The binder covers a largely hydrophobic stretch of β-strands and loops on methylosome protein WDR77 from Neobatrachia frogs. Its first strand pairs with a target strand, and its helix lies across the neighboring surface. All structures and binding outcomes here are computed, not measured at the bench.

Target: MSKASPWGSPMRAPACMESQLGVVRYRRDGTMLLSASSLNSRTWGGSIWVFKDPTGAPNESLCTAGVQTETSIADAAWVLERGILVAADSGAVELWELLDNESLLVNKFTKYEHDDIVTSVSVFPGGTLAVSGSKDFSVQIWDLSQKTPLKAYKAHSGQVNCVSTCPGKEDVFLSCGEDKRVLLWDTRNPKPAKSINVCASNVSPTYVIWHPNKDDTFACGMWQ

Starting binder: ERDRDDDRDEREFRFVIVTLDDDGDEIKVIEFDIDIKDDDSKSVVIDFIKIFFADFEVERDDE

Modelled complex:
Amino acid sequence: MSKASPWGSPMRAPACMESQLGVVRYRRDGTMLLSASSLNSRTWGGSIWVFKDPTGAPNESLCTAGVQTETSIADAAWVLERGILVAADSGAVELWELLDNESLLVNKFTKYEHDDIVTSVSVFPGGTLAVSGSKDFSVQIWDLSQKTPLKAYKAHSGQVNCVSTCPGKEDVFLSCGEDKRVLLWDTRNPKPAKSINVCASNVSPTYVIWHPNKDDTFACGMWQ
Amino acid sequence: ERDRDDDRDEREFRFVIVTLDDDGDEIKVIEFDIDIKDDDSKSVVIDFIKIFFADFEVERDDE
């Protein structure tokens, strides 16, 4: 049986979860965000799930809230305490919000600003701005409070693999792509993004991630 | 011989830890190679890197 709800049926969570588990994110109180996507299907795209008790995951009946998304999901992130930002394969960035005592997920917007799969999303400190990166070579800045795109950059000469906002600086983020570059951005600064030399490797970086407590330090990961 | 490489579905994952100066230039780059499954989720890779951030932070404080 589906998760027991104090509101009874109907339930908002899908009956079953897709077979390919994607991202796991925790918010400060330990609540878990989990995404799932279809491995090889055109029928169902993906889903996002919230587990107040993470030990219940990935059992669908033990979720706190869940929703089916239109397409597969490459990335997802918490926005403050109740928001969830989604990077969709459709080229959309989606914002969902937990309502009804965190038992219900409601779509706040879906915007198709990218021309290809959105690979990565990251939320700036303060929770009102975000950045997305896409296989369309671009990064897009979003105003989450007004639910609108702000500006786009032709960031890379290949697909963008990852974006990461700096926890200690409200206007700074990194991007990395298949053009083998890592770029440092400051949205306040009209100067072009600065290319960071991360290593002598001849492989494309797949991940960038800021140090949680040092605003001058980050990690960059790549497969050999 | 029983080299685990023959029995594994893992790939070599490299990551670097980079410290920047005030101008955004790299002043320290440290590289690591680890074996990890190549279809692991982004969250698993990120969590692994966070473990190294704890170790890197300790080493920097000693320097």

The starting binder's strand hydrogen-bonds along the target's backbone from Asp216 to Gln224, while its helix covers the target's Tyr207, Ile209 and His211. Every swap is in the binder, and each design is compared with the reference, the best design so far, initially the starting one.

## Design 1: V16I+D38A

The binder's Val16 rests against the target's Val198 and Cys220, and its loop residue Asp38 grazes Trp223. The design scores level with the reference, which stays. Ile16 keeps the backbone hydrogen bond to Cys220 but shows no firm side-chain packing, so its extra carbon seems to add little here.

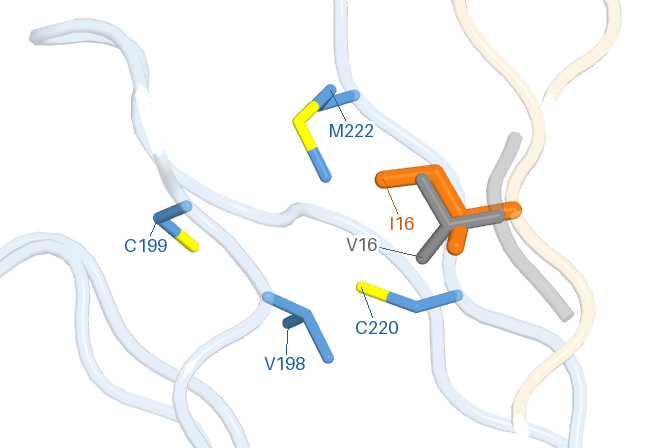
V16I beside the target's Val198, Cys220 and Met222, with the old side chain gray, the new one orange and target residues blue. In every panel, a dashed line is a polar contact in that particular model; only those that persist from model to model count as bonds in the text.

## Design 2: R14K+F15R+V18E+F53Y

On the binder's strand, Arg14 lies against the target's Met222 and Gln224, Phe15 brushes Cys220, and Val18 meets Val198 and Phe218. Its helix sets Phe53 against His211, Pro212, Phe218 and Ala219. This design ranks far worse, and its placement is too uncertain to read contacts. A carboxylate at hydrophobic position 18 is a plausible culprit, though no swap is isolated.

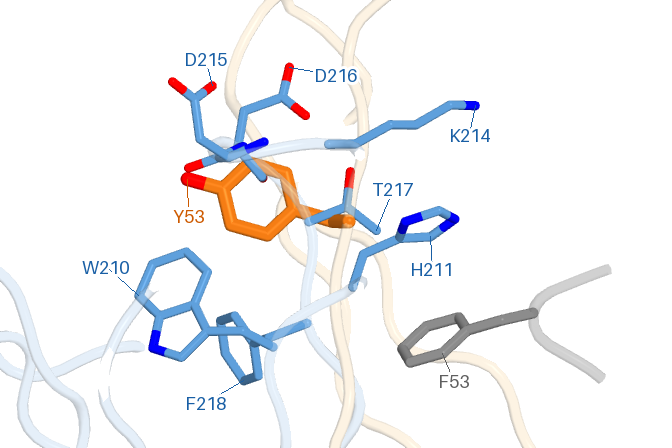
F53Y, laid onto the earlier design's pose, near the target's Trp210, His211 and Phe218.

## Design 3: F13M+K42V

The binder's Phe13 nestles among the target's Tyr207, Gly221, Met222 and Trp223, and Lys42 in its helix forms a salt bridge with Asp75. Predicted binding is essentially unchanged, so neither swap is kept. Met13 preserves most of the ring's contacts, suggesting that a flexible hydrophobic chain can substitute. Val42 loses the salt bridge, which appears dispensable in this combination.

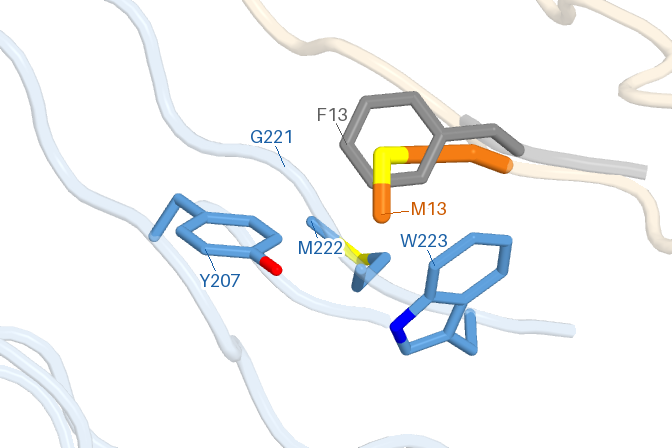
F13M among the target's Tyr207, Gly221, Met222 and Trp223.

## Design 4: D38E+D61K

These binder loop aspartates only skim the target, Asp38 at Trp223 and Asp61 at Lys214. The design ties with the reference and is set aside. The longer Glu38 reaches Trp223 and Lys61 makes no lasting contact, but such peripheral changes apparently count for little.

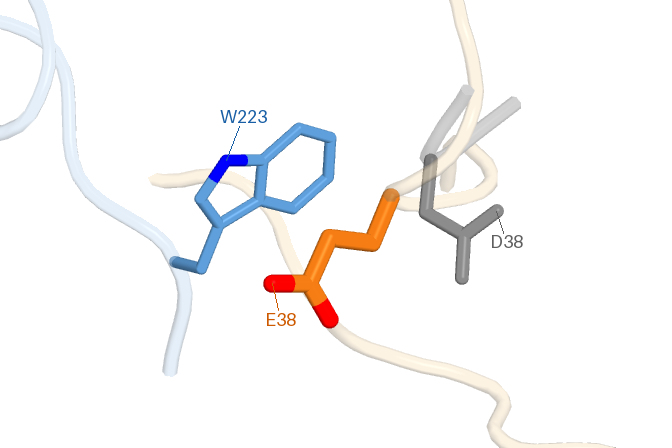
D38E next to the target's Trp223.

## Design 5: E12H+F15H+V16L

The binder's Glu12 sits against the target's Gln224, Phe15 lightly meets Cys220 and Gly221, and Val16 contacts Val198 and Cys220. The result scores below the reference. His15 hydrogen-bonds to Tyr207 and Leu16 reaches Met222, but the binder's Lys42 and Ile49 lose their packing with Tyr207 and Ile209. The strand's gains may come at the helix's expense.

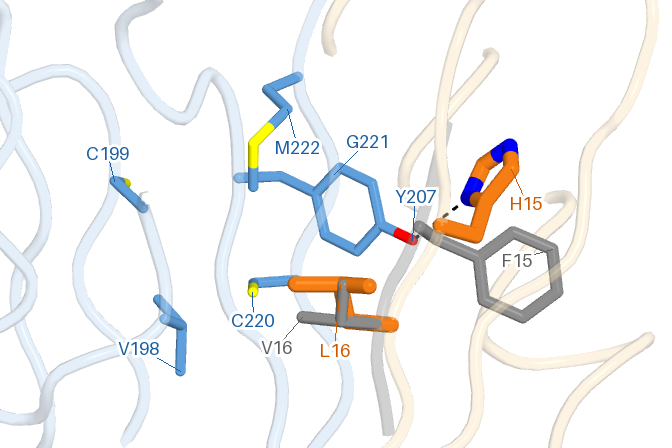
V16L and F15H near the target's Val198, Tyr207, Cys220 and Met222.

## Design 6: E1G+V16I+I30E+K37P

The binder's Glu1 and Ile30 have no stable target contact, Lys37 grazes the target's Trp223, and Val16 lies against Val198 and Cys220. This combination is predicted to bind more tightly and becomes the reference, carrying all four swaps forward. Ile16 now spans Val198 and Met222. Since V16I brought no gain in design 1, the other swaps probably contribute, perhaps through Pro37 stiffening its loop.

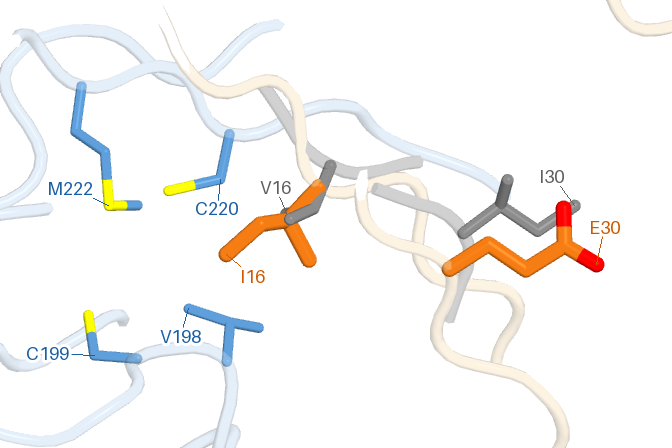
V16I and I30E, with the target's Val198, Cys220 and Met222.

## Design 7: R11K+D23W

In the binder's loops, Arg11 leans on the target's Trp223 and Asp23 just reaches Lys194. The ranking hardly moves, and the reference holds. Lys11 offers the indole a similar long, positively charged chain, while Trp23 finds little to bury its ring against.

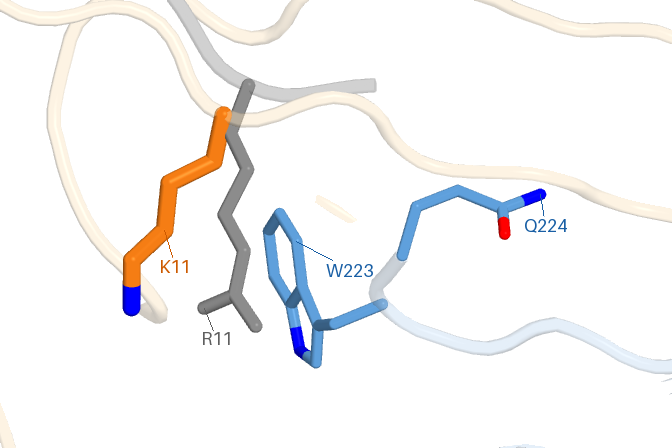
R11K beside the target's Trp223 and Gln224.

## Design 8: R11N+F15L+V18T+T19R

The binder's Arg11 contacts the target's Trp223 and Val18 contacts Phe218, while Phe15 skims Cys220 and Thr19 skims Asp216 and Thr217. The design scores about the same and is not adopted. Thr18, shaped like valine, stays against Phe218. Leu15 gains Ala219 and Arg19 gains Asp216, but Asn11 largely lets go of Trp223, so gains and losses may cancel.

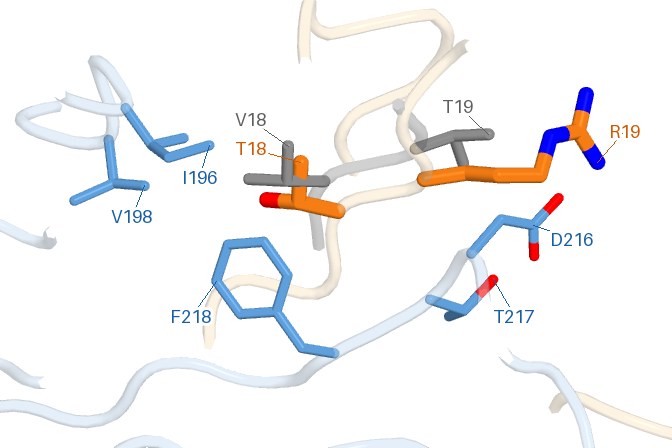
V18T and T19R by the target's Asp216, Thr217 and Phe218.

## Design 9: L20K+I36R+D38E+D40N

The binder's Leu20 sits against the target's Ile196 and Phe218. In a binder loop, Ile36 rests on Trp223, Asp38 brushes it, and Asp40 has no regular partner. Predicted binding is weaker. Lys20 keeps leucine's contacts but brings a charge to a hydrophobic patch, and Arg36 leaves Trp223, although Asn40 and Pro37 move against it. Either lost hydrophobic side chain could be responsible.

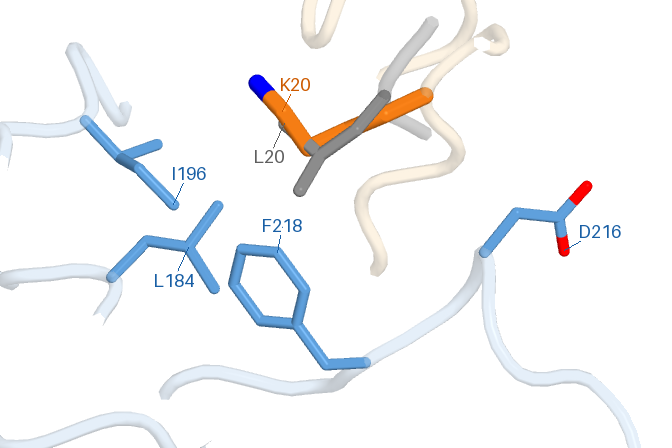
L20K near the target's Leu184, Ile196 and Phe218.

## Design 10: R14K+E26Q+S43T

The binder's Arg14 lies along the target's Met222 and Gln224, Glu26 touches Ile196 and hydrogen-bonds to the Asn197 backbone, and Ser43 hovers by Gly22, Val23 and Val24. The design ranks alongside the reference without replacing it. Lys14 and Gln26 retain the hydrogen bonds, as conservative swaps often do. Thr43 bonds to the target's backbone at Gly22 and Val24, perhaps offset by lost packing at Ile196 and Ala219.

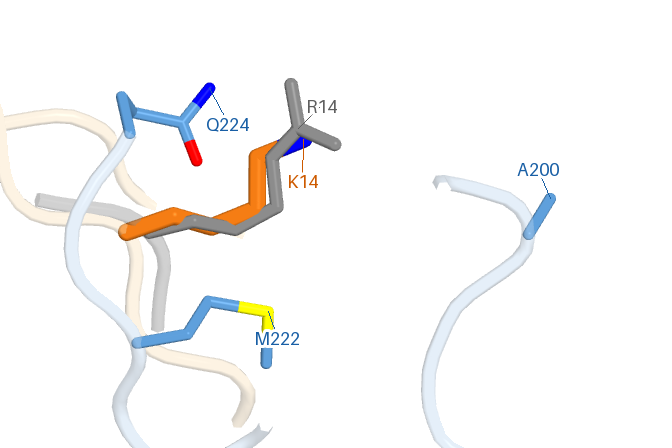
R14K alongside the target's Met222 and Gln224.

## Design 11: F15A+V18I+T19K

Along the binder's strand, Phe15 grazes the target's Cys220, Val18 meets Phe218, and Thr19 lightly touches Asp216 and Thr217. The design scores above the reference and takes its place, with all three swaps. Ile18 bridges Val198 and Phe218, plausibly filling that hydrophobic site better, and Lys19 settles against the acidic Asp216. The ring at position 15 seems unnecessary, though the credit cannot be divided.

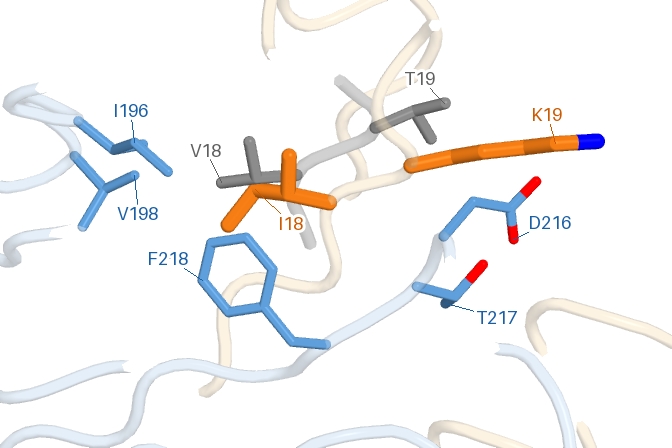
V18I and T19K with the target's Val198, Asp216 and Phe218.

## Design 12: F13Y+R14K+K19R

The binder's Phe13 occupies its site between the target's Tyr207 and Trp223, Arg14 contacts Gln224, and Lys19 contacts Asp216. This one ranks worse, despite new hydrogen bonds from Tyr13 to Thr206 and Gly221 and a salt bridge from Arg19 to Asp216. Tyr13 loses Tyr207, and the binder's Ile16 and Ile18 both lose Val198. The polar gains may not repay that packing.

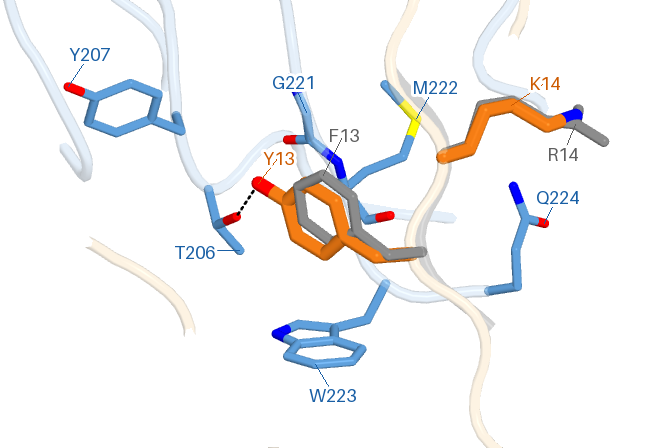
F13Y and R14K near the target's Thr206, Tyr207, Trp223 and Gln224.

## Design 13: R14I+D40A

The binder's Arg14 pairs with the backbone of the target's Met222 and leans on Gln224, while Asp40 makes no persistent contact. The pair is predicted to bind more tightly, and both swaps enter the reference. Ile14 keeps the same contacts and Ala40 adds none, so contacts explain little. Isoleucine's preference for β-strands may steady the pairing.

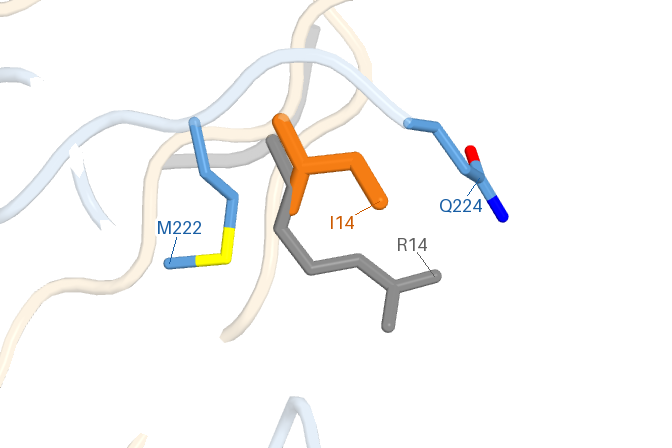
R14I against the target's Met222 and Gln224.

## Design 14: F13Y+I17L+L20K

The binder's Phe13 contacts the target's Tyr207 and Gly221 through Trp223, Ile17 skims Thr217 through Ala219, and Leu20 covers Ile196 and Phe218. The design scores far below the reference. Lys20 loses leucine's packing and sits near the like-charged Lys194, whose salt bridge shifts from the binder's Asp25 to Glu26. Tyr13 keeps its packing and adds hydrogen bonds, making Lys20 the likelier cause, although F13Y also featured in an earlier decline.

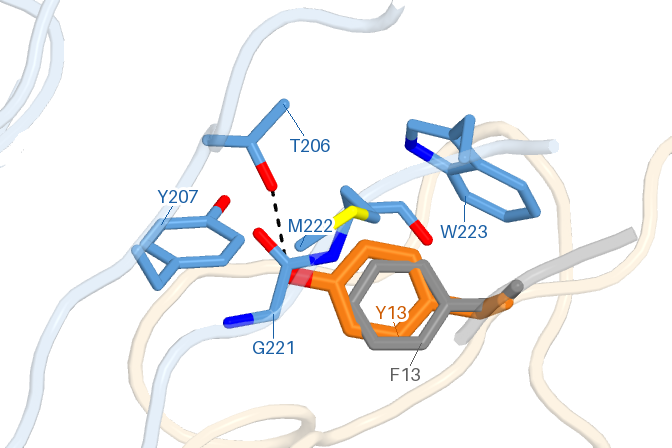
F13Y among the target's Thr206, Tyr207, Met222 and Trp223.

## Design 15: I17T+G24F+I36K

The binder's Ile17 brushes the target's Thr217 through Ala219, Gly24 passes close to Leu184, Lys194 and Ile196, and Ile36 rests on Trp223. Predicted binding is much weaker. Phe24 reaches Lys169 and Leu184, but Lys36 leaves Trp223, as arginine did, and the binder's Phe53 and Phe56 lose Thr217. Replacing a flexible glycine may also strain the loop.

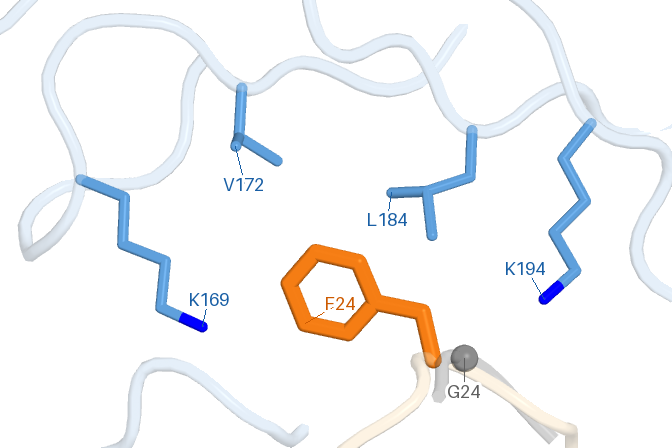
G24F near the target's Lys169, Leu184 and Lys194.

## Design 16: E12L+I14E+I18L+S43G

The binder's Glu12 and Ile14 adjoin the target's Gln224, Ile18 spans Val198 and Phe218, and Ser43 hydrogen-bonds to the Val24 backbone. The design ranks far worse. Glu14 and Leu18 keep their partners, but Gly43 loses the hydrogen bond. That loss could matter, as could replacing two isoleucines with residues less inclined to form a strand.

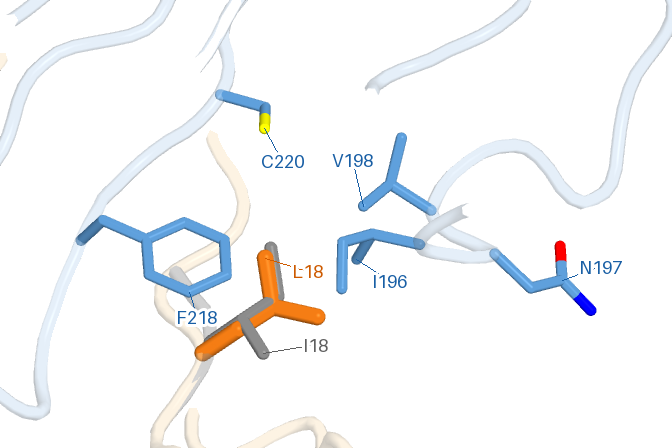
I18L by the target's Ile196, Val198 and Phe218.

## Design 17: F13S+I36M+K50T

The binder's Phe13 and Ile36 both contact the target's Trp223, and Lys50 lies against Ile209. The design is predicted to bind more weakly. Met36 and Thr50 keep their contacts, whereas little Ser13 loses Tyr207 and only grazes Met222 and Trp223. The vacated hydrophobic site is the likeliest explanation.

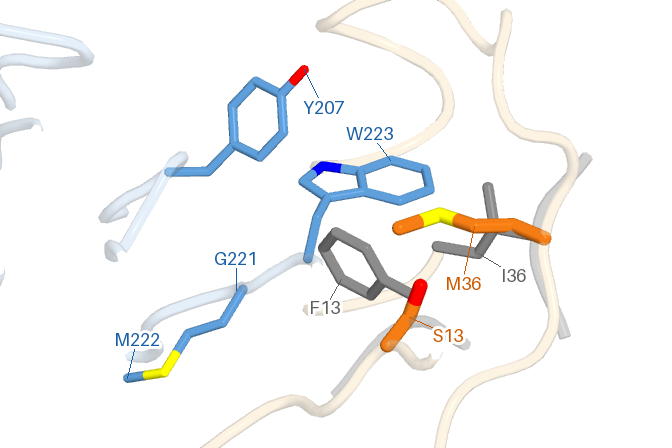
F13S and I36M near the target's Tyr207, Met222 and Trp223.

## The final design and the target's preferences

Design 13 is the best overall, combining E1G+R14I+F15A+V16I+V18I+T19K+I30E+K37P+D40A. It ranks far better than the starting binder, and its interface is predicted with confidence.

Final binder: GRDRDDDRDEREFIAIIIKLDDDGDEIKVEEFDIDIPDDASKSVVIDFIKIFFADFEVERDDE

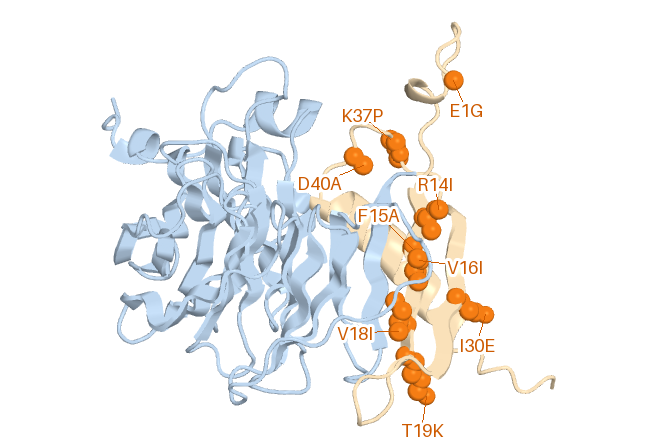
The whole final complex, with the target pale blue, the binder pale orange and side chains that differ from the start as orange spheres.

The predictions favor a binder strand paired with the target's backbone from Asp216 to Gln224, with isoleucines at 14, 16 and 18 and leucine at 20 covering the surface around Met222, Val198, Phe218 and Ile196. Binder position 13 suits a large nonpolar side chain, phenylalanine or perhaps methionine, and Ile36 joins it against the target's Trp223. Position 15 can be small, and Lys19 suits the target's Asp216. In the binder's helix, Phe53 carries broad packing around the target's His211 and Phe218, while serine or threonine at 43 can hydrogen-bond to the Val24 backbone.

The predictions lean against charges at binder positions 18, 20 and 36, serine or tyrosine at 13, bulk at 24 and glycine at 43. Because swaps always came in groups, these warnings are inferences. Overall, the models favor preserving hydrophobic packing along the paired strand over adding polar contacts.